A tryptophan in a loop of Immunity protein 50, from Bacillota, offered a broad aromatic surface between a short helix and a set of strands. That was the site facing our starting design, a minibinder of 92 residues. Every structure and binding change here was computed by a model, and none was measured.

The target's sequence was: MSELIETLNLLWAGSIKRIDFNLLKHSISLDIEVIENASVLKYEVIFEGVSAYFFSNNEGDERLQIEPYDEGDYLELTSIHYIKEGIGNIIIESQREKWTKNWYASANFVLEIWSSYLFIEAKSLSVNGRTFKA

The binder's starting sequence was: GSFLLSLLEKLINRRSRRPTTKLNLQFDKIRRIKAERRGNVHDVTVVVRNEAAADEVLAEVRSSPRFGDAEIVRSPDSADGGVALELRFVNQ

Modelled complex:
């Protein structure tokens, strides 16, 4: 487990060059580049056995503040955390659509992308071909 | 190695028009980090869980050739009982 955390720590403040959601394969993959000692280090990160994910642009009502794309903008993987026991239950409780409460999950991986959050519930993670059971 | 010092270097060297970065999740002894840039001045707030953790972070920062001369203000963090270390760097 400390090897997983140490591996994830290598990714912090990296640039996300590609993110791909493959629902048929139940996977989420990212191509990340980290600049270290004037060198570009490349990481392929693949979440597998993905049972849930949730994305929000920002906290609360700030999620509605969408800034225009500016040339030179990039996505930063500001942080990535593994939480073995998960963050607890995420429950959708709609006042109008009562069936949504039956759709719930946790997340054992939490990604901060600038001020955005991507929560992922996954069975495993591979980094450059090295697989970690979650 | 020092994950904190590596992270600080990445935060102050990033090529983004975004002046503020928040890290809201805990790692090691650190509860959160907030970084703000105004020109070549970087203000970084590091919140730790207690005074002992603050002493450890301070020692780590002070040991750095790059960050050791930072202006540092220590204060209580009223939100959750921790300690805030406010660091100021001038990037020339």

That tryptophan was the target's W12. The binder met the site with its first helix and the long loop after it, and a script chose the edits to the binder.

The first design carried F3→I/R18→Q/L25→Q. In the helix, F3 had rested on target N9 and W12. In the loop, R18 had touched target W114, and L25 target H81, V110, E112 and Y117. With these edits, the binder was predicted to grip the target worse. No reliable pose emerged, perhaps because the edits removed an aromatic ring and put a polar group in a partly greasy patch.

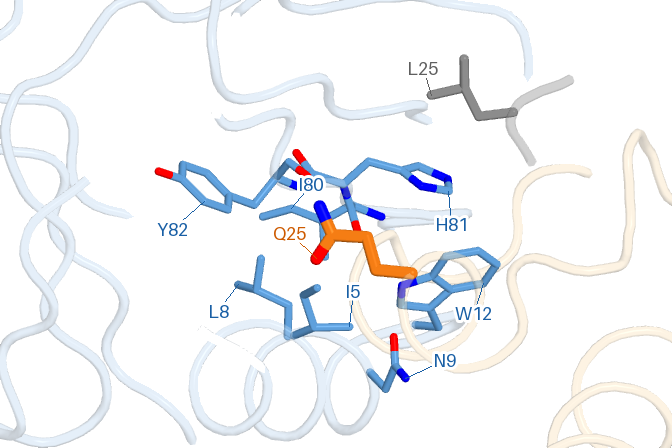
L25→Q is overlaid on the earlier pose near target W12, H81 and Y82, with the old side chain gray, the new orange and the target's residues blue. The close-ups each come from a single predicted structure, whose polar contacts are dashed; the text follows the consensus of the predictions, so the two can differ.

Next came L7→Q/R15→A/N24→K. Helix residue L7 had touched target W12, while in the loop R15 grazed target Y74 and N24's backbone hydrogen-bonded to target E112. When it came to this trio, predicted binding got worse. The model could not place the binder with confidence, and the cause stayed unclear.

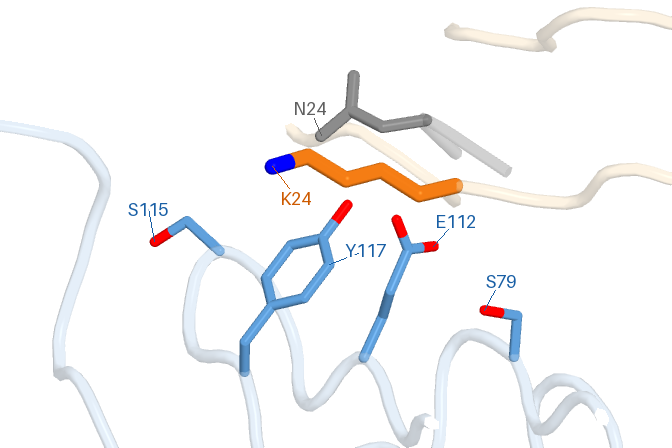
N24→K is overlaid on the earlier pose near target S79, E112 and Y117.

F3→A/K10→E changed the helix, where F3 had met target N9 and W12, and K10 target A13. The binder bearing them was expected to engage less tightly than the starting design. Its placement was uncertain. Losing the ring, or adding negative charge against an acidic target, could have been responsible.

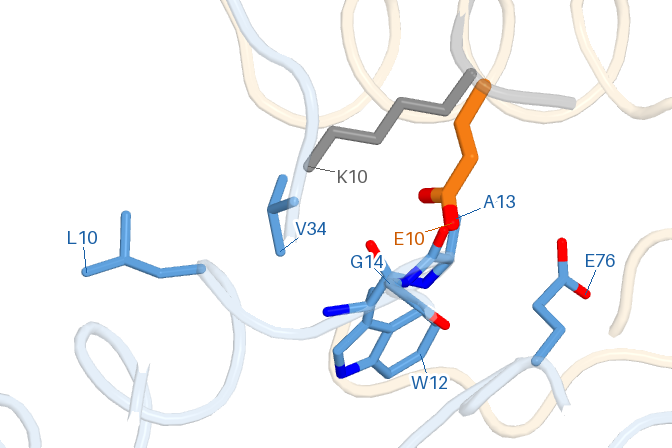
K10→E is overlaid on the earlier pose near target A13, V34 and E76.

K22→F/Q26→Y changed the loop. K22 had formed a salt bridge with target E59, and Q26's backbone had hydrogen-bonded to target H81. What happened to predicted binding was that it went up sharply, making this the best design so far. F22 lay against target W12 and T78, while Y26 met target I5 and H81 and hydrogen-bonded to the backbone of target Y82.

The pose shifted too. Binder L23 left target W12 and T78 and bonded through its backbone to target H81 and E112, while binder N24 lost its bond to E112. Binder E9 reached target E36 and N37, and binder K10 reached target V34. The rings probably covered hydrophobic surface better than the polar side chains had, though neither could take sole credit. Both were carried forward.

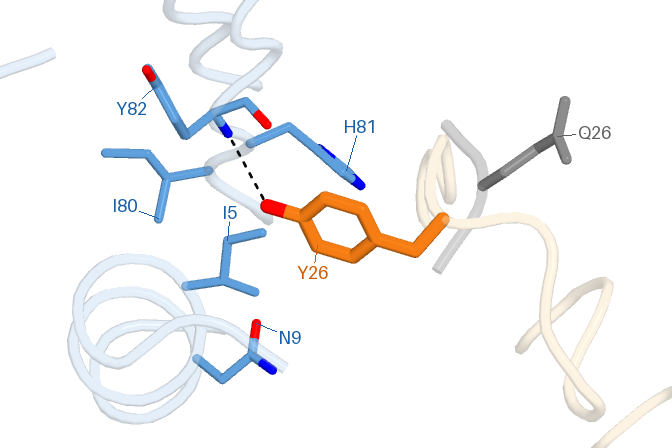
Q26→Y is shown near target I5, H81 and Y82.

On that background came L7→T/E9→T/R15→Y. L7 had touched target W12, E9 had met target I35 and E36 and bonded to the backbone at N37 and A38, and R15 had leaned on target Y74. With these edits, the modelled grip was far worse, and no dependable pose appeared. Threonines may have unsettled the helix or fallen short of those partners.

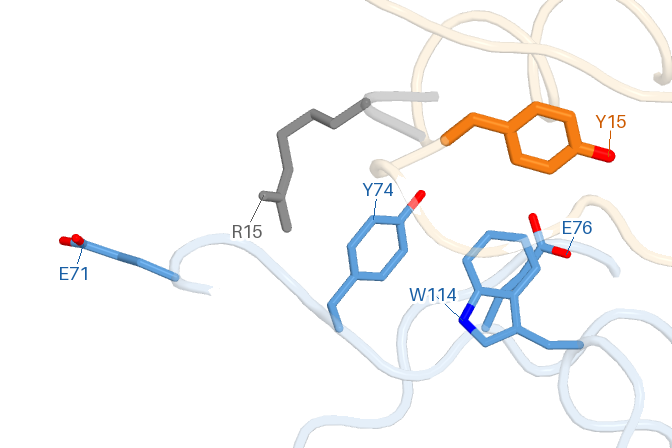
R15→Y is shown near target Y74, E76 and W114.

In K10→R/R15→P/N24→L, the old K10 had touched target V34 and bonded to the backbone of target L10. R15 had met target Y74, and N24 had only brushed target W12 and H81. Here, predicted binding stayed about where it was. R10 bonded to the target's backbone at N9, L10 and W12 and formed a salt bridge with E36. P15 touched target Y74, and L24 settled against target W12. The added contacts brought no clear gain, so the edits were set aside.

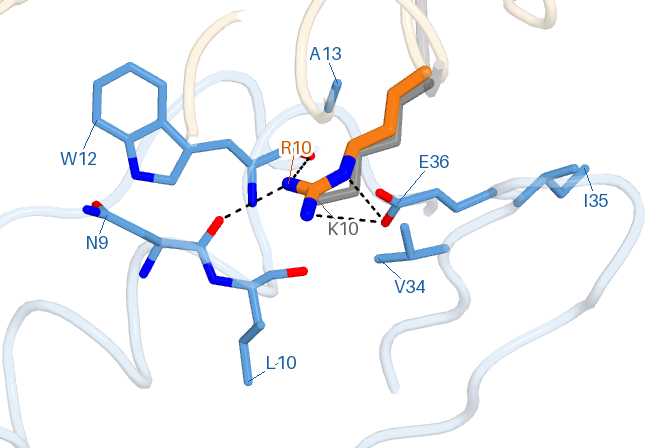
K10→R is shown near target N9, L10, W12 and E36.

L25→P/Y26→D replaced L25, which had touched target H81, I83 and V110 and bonded to H81 through its backbone, and Y26, which had met target I5, H81 and Y82. This binder was predicted to engage far less tightly than the best design so far. Its pose was unresolved. Proline cannot donate a backbone hydrogen bond and aspartate is a poor cover for hydrophobic surface, so either could have hurt.

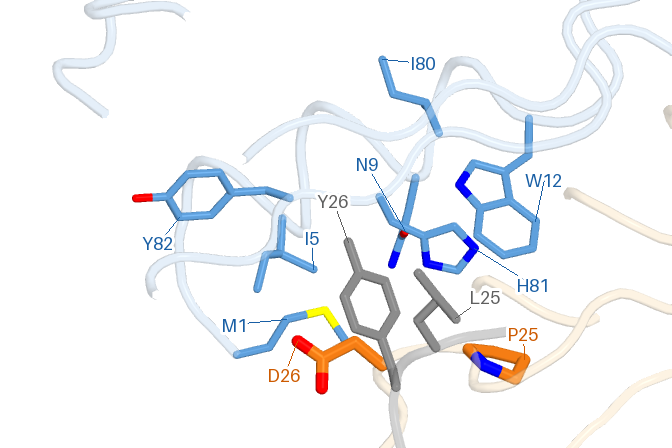
L25→P/Y26→D is shown near target I5, H81 and Y82.

Then came L7→F/N13→M/L25→Y. L7 had contacted target W12, helix residue N13 target I35, and L25 target H81, I83 and V110. Computed binding went down steeply, leaving no trustworthy pose. The larger side chains may have crowded the interface.

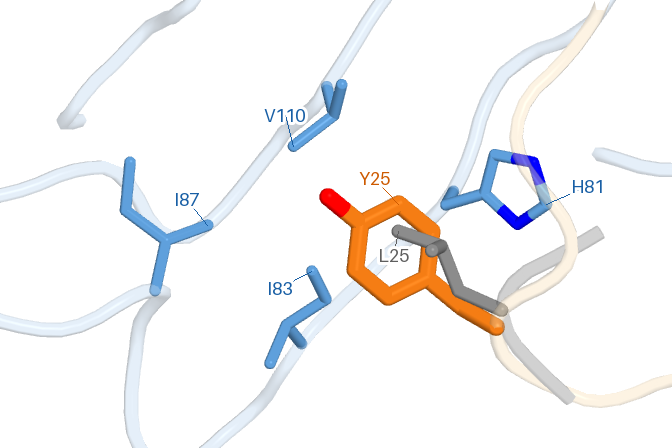
L25→Y is shown near target H81, I83 and V110.

F3→G/K10→M/L23→F changed F3 beside target N9 and W12, K10 beside target L10 and V34, and L23, which had lain against target H81 and Y117. With these edits, the expected grip was far worse. The model settled on no firm arrangement, plausibly because glycine loosened the helix or methionine lacked lysine's hydrogen bond.

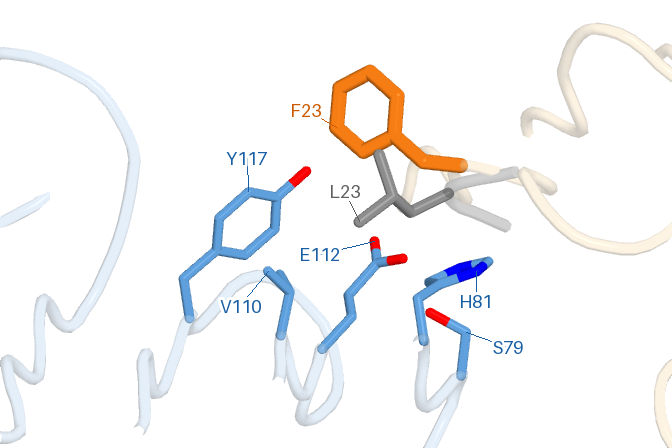
L23→F is shown near target H81, E112 and Y117.

K10→M/N13→L/R14→F replaced K10 at target L10 and V34, N13 at target I35, and loop residue R14, which had touched target W114 and formed a salt bridge with target E76. For this set, predicted binding got far worse, with no credible pose. This stretch probably needed polar groups that hydrophobic replacements could not supply.

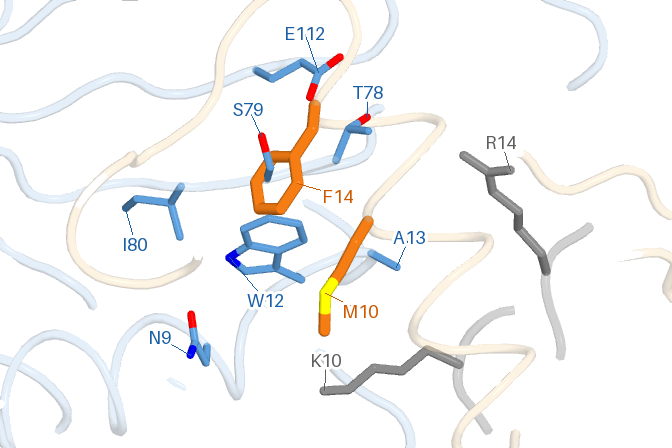
K10→M/R14→F is overlaid on the earlier pose near target W12, A13 and T78.

F3→Y/R15→P altered the residues facing target N9 and W12, and target Y74, respectively. The binder bearing them was modelled as engaging far less tightly than the best design so far, and could not be placed reliably. P15 had been tolerated in other company, which cast suspicion on the tyrosine's hydroxyl without isolating it.

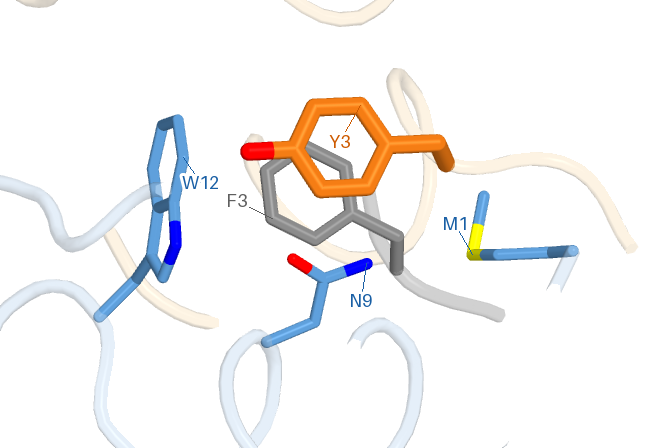
F3→Y is shown near target M1, N9 and W12.

In S16→N/N24→F, loop residue S16 had touched target W114, and N24 had skimmed target W12 and H81. Predicted binding fell a long way. N16 met target Y74 and W114, and F24 met target W12, but binder E9 lost contact with target E36, binder R14 left target W114, and binder L25 lost its backbone bond to target H81. The added bulk may have displaced its neighbours.

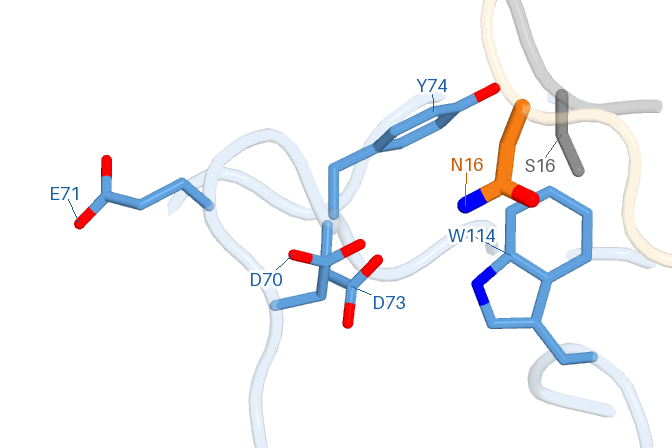
S16→N is shown near target D73, Y74 and W114.

E9→K/R14→Y/S16→G replaced E9 along target I35 to A38, R14 at target E76 and W114, and S16 at target W114. With these edits, the binder was computed to grip far worse. The pose became uncertain, perhaps through losing both E9's hydrogen bonds and R14's salt bridge.

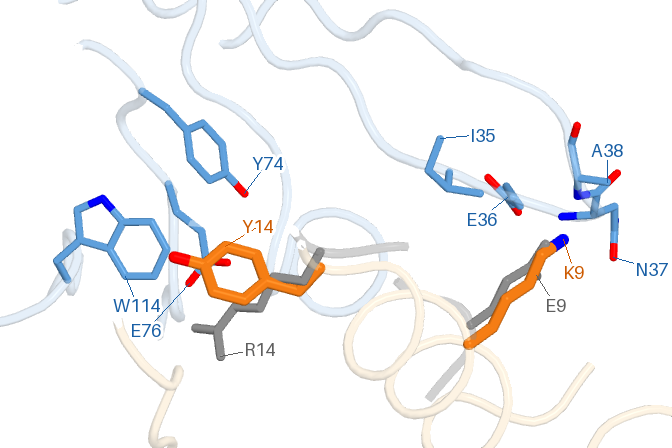
E9→K/R14→Y is overlaid on the earlier pose near target E36, N37, E76 and W114.

R15→M/Y26→D changed R15 at target Y74 and Y26 at target I5, H81 and Y82. When it came to this pair, predicted binding got far worse. M15 only grazed target Y74, and D26 found no lasting partner. The pose shifted, binder L23 returned to target T78, and binder E9 and N13 lost contacts along target I35 to N37. That partial return toward the starting arrangement suggested the tyrosine helped hold the newer pose.

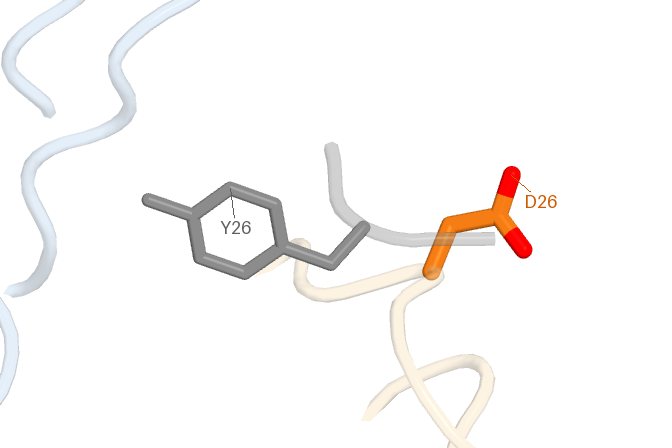
Y26→D is shown with the old binder laid onto the new pose and no target residue close enough to draw.

In E9→K/R17→L/L23→F, E9 had bonded to the target's backbone at N37 and A38, loop residue R17 had no consistent partner, and L23 had met target H81, E112 and Y117. This binder was expected to engage far less tightly than the best design so far. It lacked a convincing pose, possibly from reversing the charge at 9 or crowding 23.

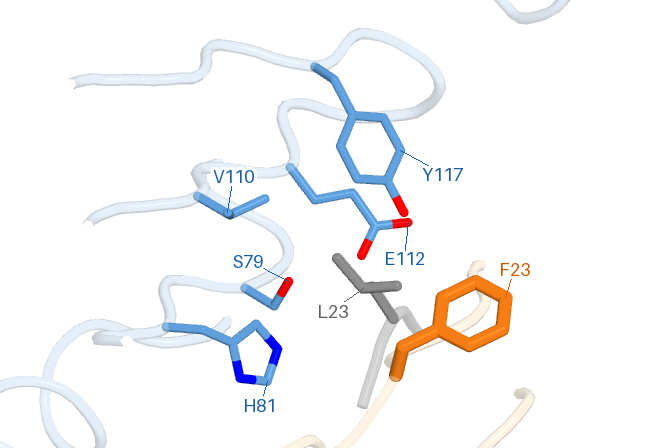
L23→F is shown near target H81, E112 and Y117.

E9→N/R17→L again changed E9, along target I35 to A38, and the unpartnered R17. Modelled binding went down heavily, and the placement was doubtful. Asparagine may have lacked glutamate's reach, although losing R17's charge near an acidic target could also have mattered.

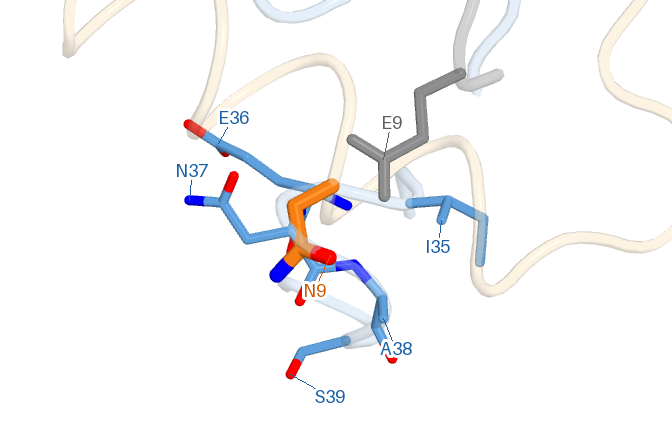
E9→N is overlaid on the earlier pose near target E36, N37 and A38.

K10→R/R15→K/N24→L revisited K10 at target L10 and V34, R15 at target Y74, and N24 at the edge of target W12 and H81. With these edits, the binder was predicted to grip better, and it became the best design so far. R10 again bonded to the target's backbone at N9, L10 and W12 and paired with E36, and L24 covered target W12. K15's backbone hydrogen-bonded to target Y74. Binder S6 and N13 gained bonds to target E36 and I35, respectively, although binder L7 left target W12 and L25 lost its backbone bond.

This differed from the earlier R10 and L24 design only in having lysine rather than proline at 15, so lysine's backbone NH or its charge probably made the difference. All three edits were carried forward.

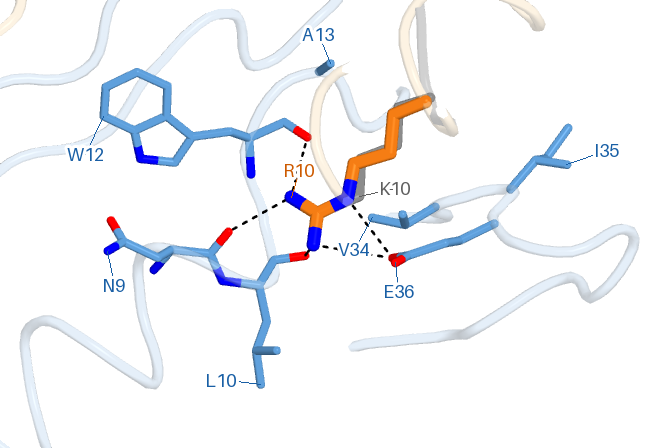
K10→R is shown near target L10, W12, V34 and E36.

R10→H/L24→S/L25→M replaced R10, with its backbone partners and salt bridge to target E36, L24 on target W12, and L25 on target H81 and I83. For these edits, predicted binding got far worse, with no secure pose. Histidine probably could not match arginine's reach and charge, and serine offered the tryptophan little cover.

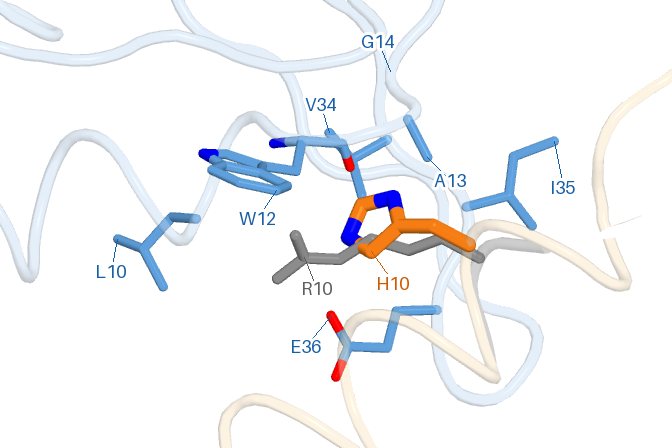
R10→H is overlaid on the earlier pose near target L10, W12 and E36.

K15→P/A53→S changed K15, whose backbone had bonded to target Y74, and A53, in the second helix and without a regular target contact. The binder bearing them was predicted to engage far less tightly than the best design so far. P15 touched target Y74 without the hydrogen bond, binder N13 lost its bond to target I35, and S53 found no partner. Proline again looked unfavorable, but the drop exceeded what the earlier comparison suggested, and the contacts did not explain its size.

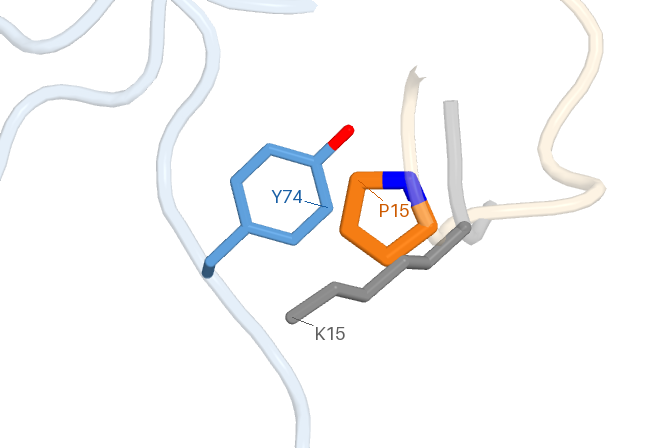
K15→P is shown beside target Y74.

The overall best design therefore carried K10→R/R15→K/K22→F/N24→L/Q26→Y. It had a confidently modelled interface and far better predicted binding than the start.

Its sequence was: GSFLLSLLERLINRKSRRPTTFLLLYFDKIRRIKAERRGNVHDVTVVVRNEAAADEVLAEVRSSPRFGDAEIVRSPDSADGGVALELRFVNQ

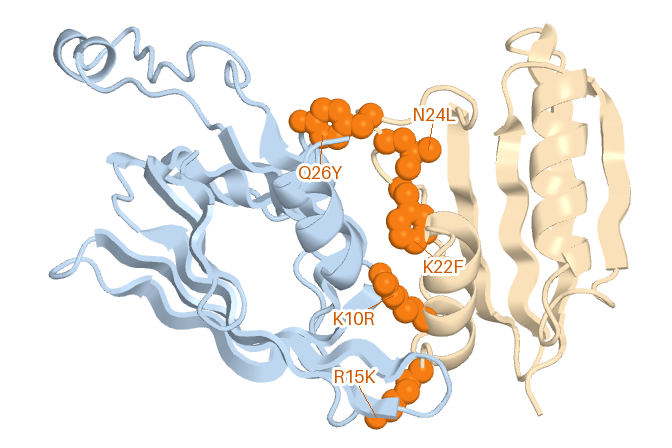
The whole final complex is shown with the target pale blue, the binder pale orange and the side chains that differ from the start as orange spheres.

So what did this target want? The predictions favored hydrophobic cover for its W12, supplied by binder F3, F22, L24 and F27. They favored an aromatic residue at binder 26, against target I5 and Y82, and leucines at 23 and 25 beside target H81, with the backbone at 23 available for hydrogen bonds.

Elsewhere they favored polar side chains: binder E9 and N13 for the target's backbone at N37 and I35, arginine at 10 for exposed backbone and target E36, arginine at 14 for target E76, and lysine over proline at 15 beside target Y74. They went against designs with aspartate at 26, rings at 23 or 25, replacements for F3 or E9, or hydrophobic residues at 10, 13 and 14. Because edits came in groups, those preferences were firmer for the combinations than for any single position.